Target, a type II toxin-antitoxin system VapC family toxin from Hydrogenophaga sp.: MITHLLDTNIISYALRPQNQRLAHRLHAAMVDEYVGISVITRAEIRAGQCRMEAQDKRRGAIDQMLDALPTLVWTTQAADLYGEAHTLLMNKGQPIGSLDVQIAVHAMAENLVLVTHNTRHFERIPGLKLEDWMV

Starting nanobody, numbered sequentially along the chain: DVQLVESGGGLVQPGGSLRLSCAASGDISGAYLYGWYRQAPGKQRELVATIIGFIFNYYADSVKGRFTISRDNAKNTVYLQMNSLRPEDTAVYYCNADGGGLFEDDTDYWGQGTLVTVSS

Predicted complex (target, then binder):
């Protein structure tokens, strides 16, 4: 049962060799099958992959990574929450990037915990449950 | 100063096994991404296997199920376990590393290669 949604940055940090504790935590969560990614995050990863040359060694490994992580589709409930969250942030003069808002409301719509190191941005969204696995 | 040093190549009979090692030193010793490539005489260099971080692996179809890439961070070493070797696996095997992030371009680093010969 998926309970946690990973942002793109936490995945990238887990793959760096200096972040062994984060990597072990992510691996354990994947074995226990409680983590996934938003289709928005999948789109970001695919965009990065498409910029790579055809023989780049990363392309096939990225395919394997995306196969190992459940991808959650973005819903009409997330879309309705996006309108509320976007408007709230704009009215407060505290905008965050559109893709980040889309990932945040996806987590809220599915009642998931968003795993991110960028808690300063995401804590601006009321009702969003956050965990920072870098700490 | 960045160096990749391959070892473990040699002569082996069909059906045999070899374990290749790639020891990394210098600024790339904790590289994000490692790959093994091979080049048979008269052929183009081809990707054999990739490891990203500690978790994600890729294998060419020709070696899938027979070869395993792995990483030992304490030794800054990447391995290629080659089982059920066939004559068509005969090639010079090269280690390759990239120290950039997942989507960051960076300079590729190459070892000098280690020869694997599969022959009776």
């Amino acid at each position: 049962m998926i309970t946690h949604l990973l942002d793109t940055n936490i995945i990238s940090y887990a793959l760096r060799p200096q972040n062994q504790r984060l990597a072990h935590r992510l691996h354990a969560a994947m074995v226990d099958e409680y983590v996934g990614i938003s289709v928005i995050t999948r789109a970001e990863i695919r965009a990065g992959q498409c910029r790579m040359e055809a023989q780049d060694k990363r392309r096939g490994a990225i395919d394997q990574m995306l196969d190992a992580l459940p991808t959650l589709v973005w819903t009409t409930q997330a879309a309705d929450l996006y309108g509320e969250a976007h408007t709230l942030l704009m009215n407060k003069g505290q905008p965050i990037g559109s893709l980040d808002v889309q990932i945040a409301v996806h987590a809220m719509a599915e009642n998931l915990v968003l795993v991110t190191h960028n808690t300063r941005h995401f804590e601006r969204i009321p009702g969003l449950k956050l965990e920072d696995w870098m700490v | 100063d960045v160096q990749l040093v391959e070892s473990g190549g040699g002569l082996v009979q069909p059906g045999g096994s070899l374990r290749l090692s790639c020891a990394a030193s210098g600024d790339i010793s904790g590289a994000y991404l490692y790959g093994w490539y091979r080049q048979a005489p008269g052929k183009q260099r081809e990707l054999v296997a990739t490891i990203i971080g500690f978790i994600f692996n890729y294998y060419a179809d020709s070696v899938k199920g027979r070869f395993t890439i792995s990483r030992d961070n304490a030794k800054n070493t990447v391995y290629l376990q080659m089982n059920s070797l066939r004559p068509e696996d005969t090639a010079v095997y090269y280690c390759n590393a990239d120290g950039g992030g997942l989507f960051e371009d960076d300079t590729d680093y190459w070892g000098q290669g280690t020869l694997v010969t599969v022959s009776s």

All structures and effects described here were predicted by computation, and none was tested in the laboratory.

The first mutant carried asparagine in place of Tyr34, in the nanobody's CDR1, and the predicted effect was negative. The tyrosine had only grazed target Lys57, yet without it the complex could not be modelled with confidence. Its ring may have supported the nanobody's own structure. The starting design remained the parent.

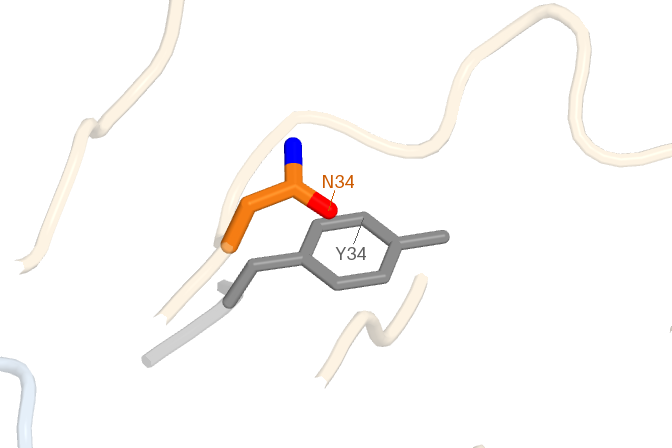
Asparagine in place of Tyr34, with the old side chain gray and the new one orange; target residues, blue in the close-ups, are too distant to appear here. The close-ups each come from a single predicted structure, whose polar contacts are dashed; some don't hold up in repeat predictions, and the text doesn't count them.

Tyrosine in place of Thr50, in CDR2, was predicted to diminish binding. The threonine had hydrogen-bonded to the backbone of target Lys57 and rested against Lys57 and Ala61. The mutant had no reliable binding geometry, perhaps because a ring could not fit so near the target's main chain. Thr50 stayed.

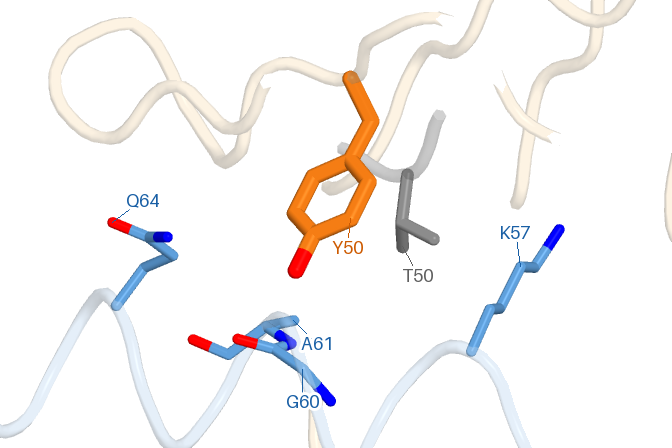
Tyrosine in place of Thr50, beside target Lys57, Gly60, Ala61 and Gln64.

Valine in place of Leu33, in CDR1, was expected to enhance affinity. Both side chains lay against target Lys57 and Arg58, but nanobody Tyr32 now touched and hydrogen-bonded to target Arg16, while nanobody Ile52 reached Arg58. The shorter side chain probably let its neighbours settle closer. This mutant became the parent.

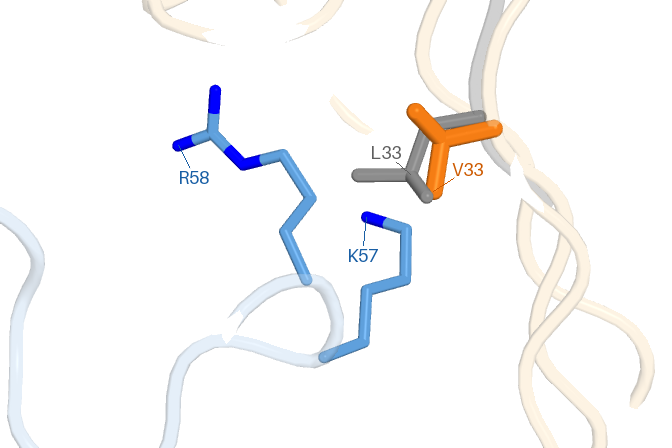
Valine in place of Leu33, beside target Lys57 and Arg58.

With threonine in place of Ile28, in CDR1, predicted binding was essentially unchanged. The isoleucine had made no lasting contact and the threonine merely brushed target Pro17, suggesting a peripheral position. A salt bridge from nanobody Asp105 to target Arg58 disappeared at no evident cost. The substitution was not kept.

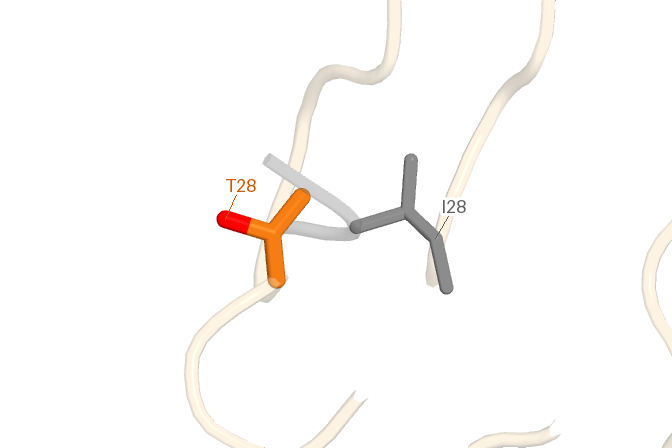
Threonine in place of Ile28, with no target residue near enough to show.

The next mutant had tryptophan in place of Phe56, in CDR2, and was expected to reduce affinity. Either ring met the hydrophobic patch of target Leu15, Met30 and Met65. Elsewhere, the backbone of nanobody Glu104 lost its hydrogen bond to target Arg58, although a like-charge encounter between nanobody Asp105 and target Asp56 also vanished. The larger ring may have shifted the nanobody without finding new partners. Phe56 was retained.

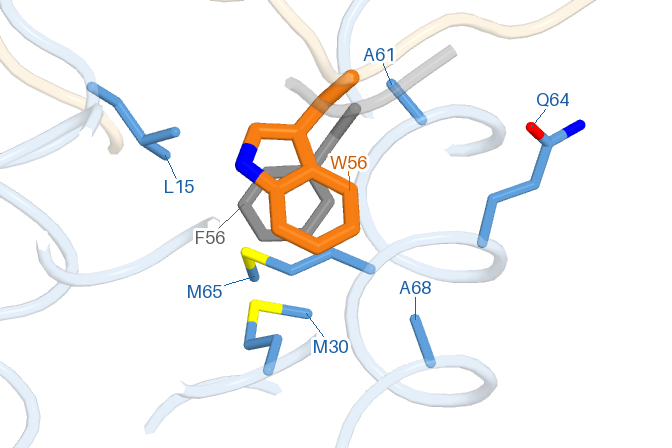
Tryptophan in place of Phe56, among target residues including Leu15, Met30 and Met65.

Threonine in place of Asn57, in CDR2, together with leucine in place of Phe103, in CDR3, was predicted to boost binding. Nanobody position 57 still only skimmed target Ala61 and Gln64. Phe103 had covered target Ile45, Gly48 and Met52, whereas leucine kept only Gly48. Nanobody Asn73 gained contact with target Pro17, and nanobody Leu102 reached target Met65 but lost its backbone hydrogen bond to Arg58. These mixed changes did not clearly explain the gain, and neither substitution could be credited alone. Both passed into the parent.

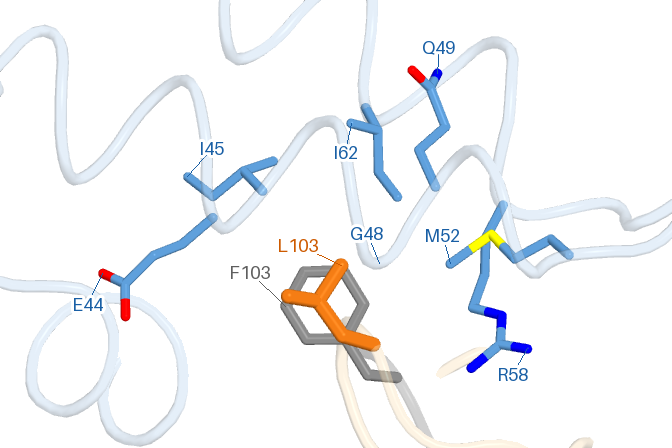
Leucine in place of Phe103, near target residues including Ile45, Gly48 and Met52.

For leucine in place of Ile52, in CDR2, the predicted effect was positive. Leucine kept the contacts with target Leu15 and Ala61 but withdrew from Arg58. That arginine now packed against nanobody Tyr32 and formed hydrogen bonds with it and with the backbone of nanobody Leu102. Some packing on target Arg16 and Pro17 was lost. Moving the side chain's branch point apparently freed Arg58 for better partners, and this mutant became the parent.

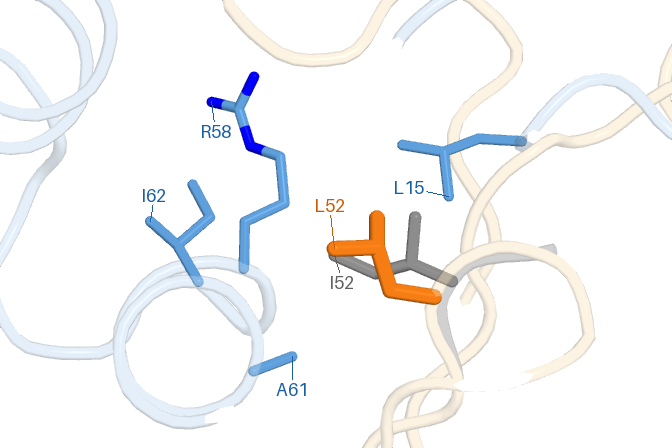
Leucine in place of Ile52, beside target Leu15, Arg58, Ala61 and Ile62.

Isoleucine in place of Tyr34, in CDR1, was predicted to diminish binding. Both residues scarcely reached target Lys57, and nanobody Arg71 even gained contact with target Pro17, so the contacts did not explain the loss. Since polar and aliphatic replacements had both fared worse, a structural role for the tyrosine seemed plausible. It was retained.

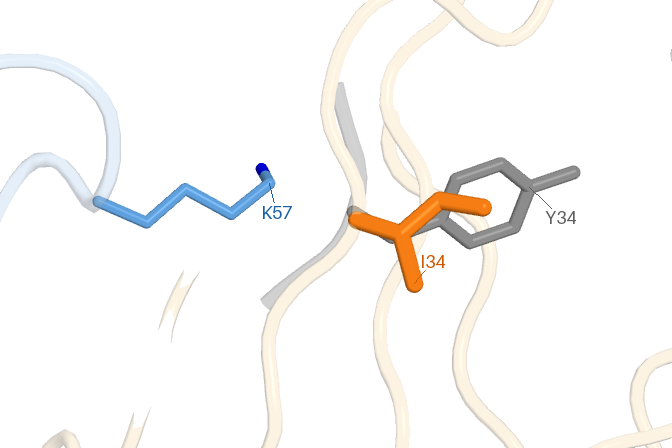
Isoleucine in place of Tyr34, near target Lys57.

Glutamate in place of Thr50, in CDR2, combined with glutamine in place of Gly101, in CDR3, was expected to reduce affinity sharply. In the parent, Thr50 bonded to the backbone of target Lys57, and Gly101 lightly touched target Arg16 and Arg58. The mutant could not be placed reliably on the target. Glutamate, like tyrosine earlier, may have been too large for position 50, but losing the flexible glycine could also have mattered. Neither substitution was kept.

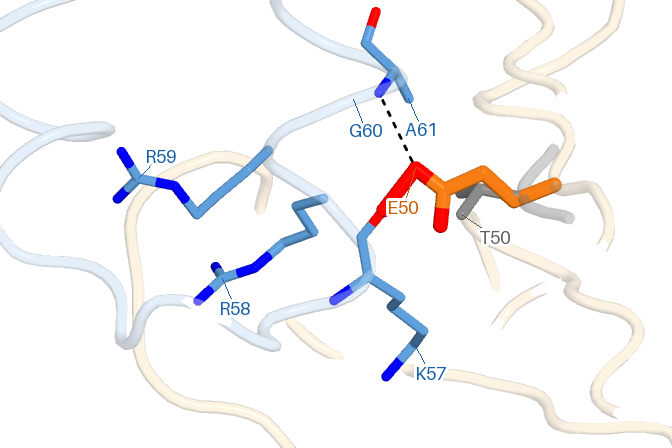
Glutamate in place of Thr50, alongside the target segment from Lys57 to Ala61.

Tryptophan in place of Leu52, in CDR2, had a negative predicted effect. It touched more of the target, adding Arg58 and Ile62 to Leu15 and Ala61. However, nanobody Tyr32 gave up its hydrogen bond and packing with Arg58 and returned to target Arg16 and Pro17, while nanobody Thr50 lost contact with Ala61. Like isoleucine, tryptophan seemed to compete with Tyr32 for the arginine. Leu52 stayed.

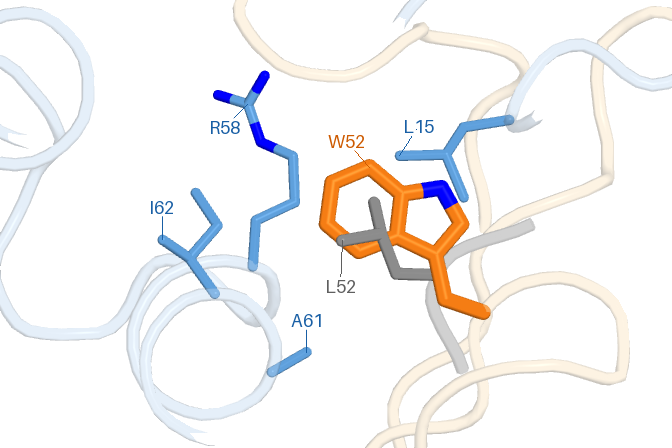
Tryptophan in place of Leu52, beside target Leu15, Arg58, Ala61 and Ile62.

A mutant with threonine in place of Tyr58, in CDR2, was predicted to have diminished binding. Threonine still met target Gly60 and Ala61, but nanobody Thr50 parted from Ala61 and nanobody Asp108 lost its salt bridge to target Lys57. A broad ring probably covered these small helical residues better and steadied the neighbouring contacts. The parent was unchanged.

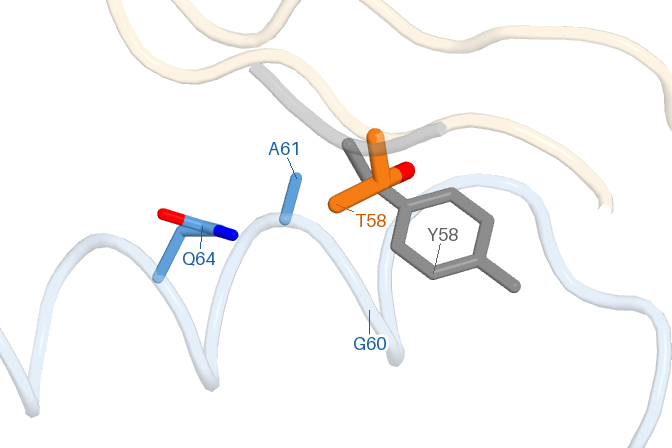
Threonine in place of Tyr58, beside target Gly60, Ala61 and Gln64.

With glutamine in place of Phe54, in CDR2, and proline in place of Asn96, in CDR3, the predicted effect was strongly negative. Phe54 had lain against target Pro17, Gln20 and Ala23, whereas glutamine hardly reached Gln20. Proline, lacking a polar side chain, lost the hydrogen bond that Asn96 had made to target Lys57. Nanobody Tyr32 and Ile55 also separated from target Arg58 and His27, respectively. Either substitution could have done the damage, and both were dropped.

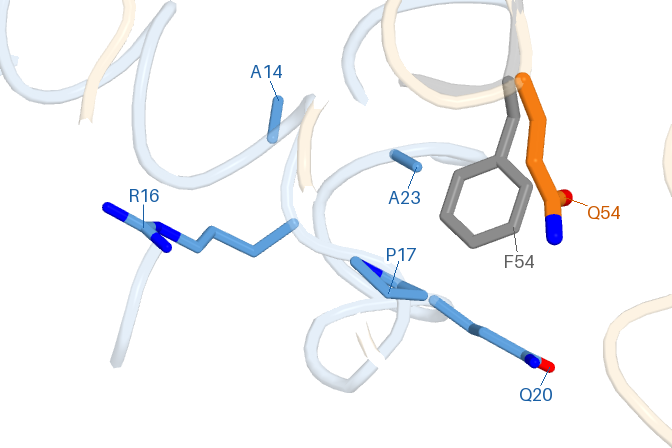
Glutamine in place of Phe54, near target residues including Pro17, Gln20 and Ala23.

Glycine in place of Thr57 and asparagine in place of Tyr58, both in CDR2, were together expected to reduce affinity greatly. Asparagine still met target Gly60 and Ala61 and added a hydrogen bond to Gln64. Farther away, nanobody Phe54 left target Gln20, and nanobody Asn73 lost a hydrogen bond to the backbone of target Pro17. Removing the ring may again have been costly, and glycine may have loosened the strand. The pair was discarded.

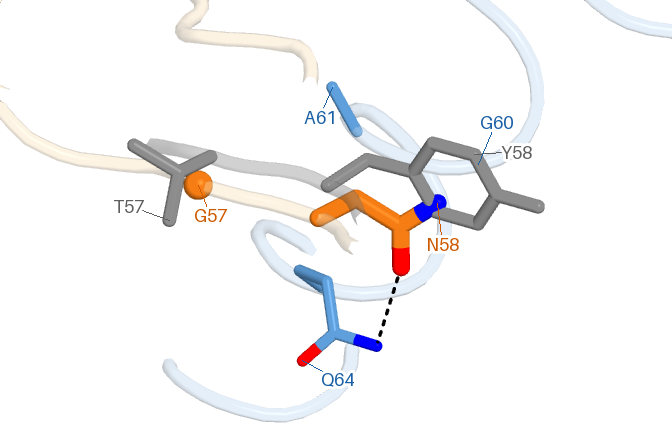
Glycine in place of Thr57 and asparagine in place of Tyr58, beside target Gly60, Ala61 and Gln64.

In CDR1, asparagine in place of Gly30 with arginine in place of Ala31 was predicted to diminish binding. The old residues had just brushed target Pro17, and the new ones did little more at target Gln18 and Pro17. Nanobody Tyr32, however, exchanged its hydrogen bond and packing with target Arg58 for contact with Arg16, a likely source of the loss. Neither substitution was carried forward.

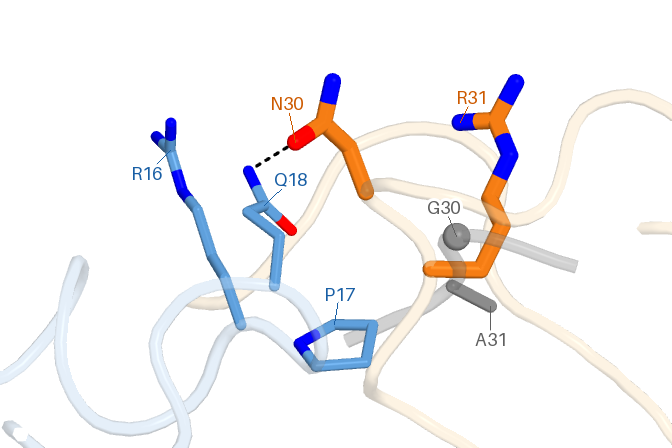
Asparagine in place of Gly30 and arginine in place of Ala31, near target Arg16, Pro17 and Gln18.

Isoleucine in place of Ala31, in CDR1, with leucine in place of Ile55, in CDR2, was expected to enhance affinity. Ile31 made glancing contacts with target Leu15, Arg16 and Pro17, while Leu55 kept target His27 and also reached Leu26. The added hydrophobic contact may have outweighed the loss of the salt bridge between nanobody Asp108 and target Lys57, though the share of each substitution was unknown. Both were kept.

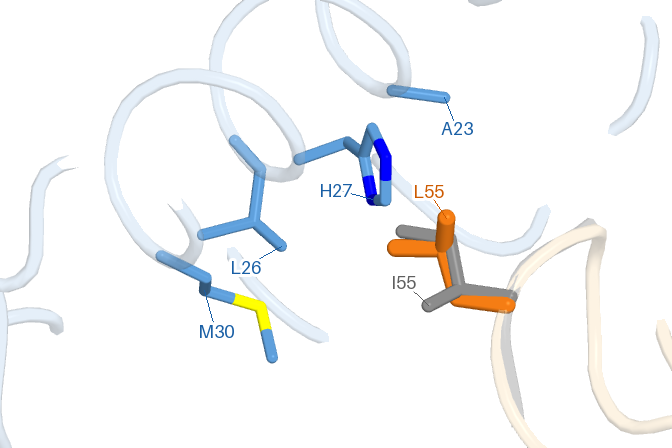
Leucine in place of Ile55, beside target Ala23, Leu26, His27 and Met30.

This mutant was the best design overall, with predicted binding far better than that of the starting nanobody. It carried the new residues Ile31, Val33, Leu52, Leu55, Thr57 and Leu103, and its interface was modelled with confidence.

Final nanobody: DVQLVESGGGLVQPGGSLRLSCAASGDISGIYVYGWYRQAPGKQRELVATILGFLFTYYADSVKGRFTISRDNAKNTVYLQMNSLRPEDTAVYYCNADGGGLLEDDTDYWGQGTLVTVSS

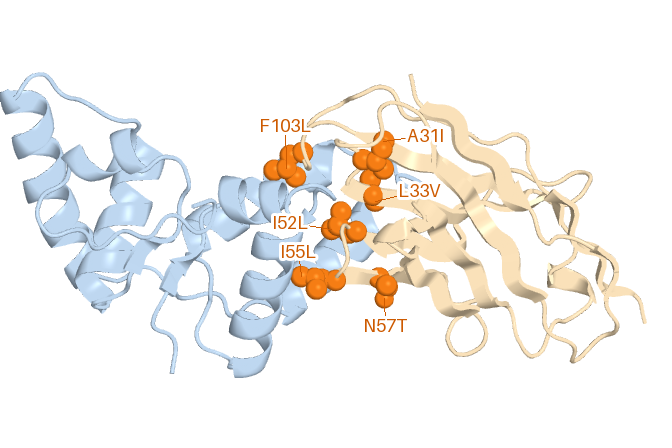
The final complex, with the target pale blue, the nanobody pale orange and the side chains that differ from the start as orange spheres.

The predictions favored a binder that surrounded target Lys57 and Arg58 with packing and hydrogen bonds. Nanobody Tyr37, Thr50 and Asn96 bonded to Lys57, while Tyr32 and the backbones of Leu102 and Glu104 bonded to Arg58, and a compact Val33 lay against both target residues. Salt bridges to this pair appeared more dispensable.

On the surrounding helices, the predictions favored hydrophobic side chains of matched size. Nanobody Leu52, Phe56 and Leu102 converged on target Leu15, and the ring of nanobody Tyr58 covered target Gly60 and Ala61. Nanobody Phe54, Leu55 and Leu103 extended the nonpolar contact, although none was varied alone. The changes to avoid were large residues at nanobody position 50, tryptophan at 52 or 56, loss of the tyrosine at 34 or 58, and substitutions that drew Tyr32 away from the target's Arg58.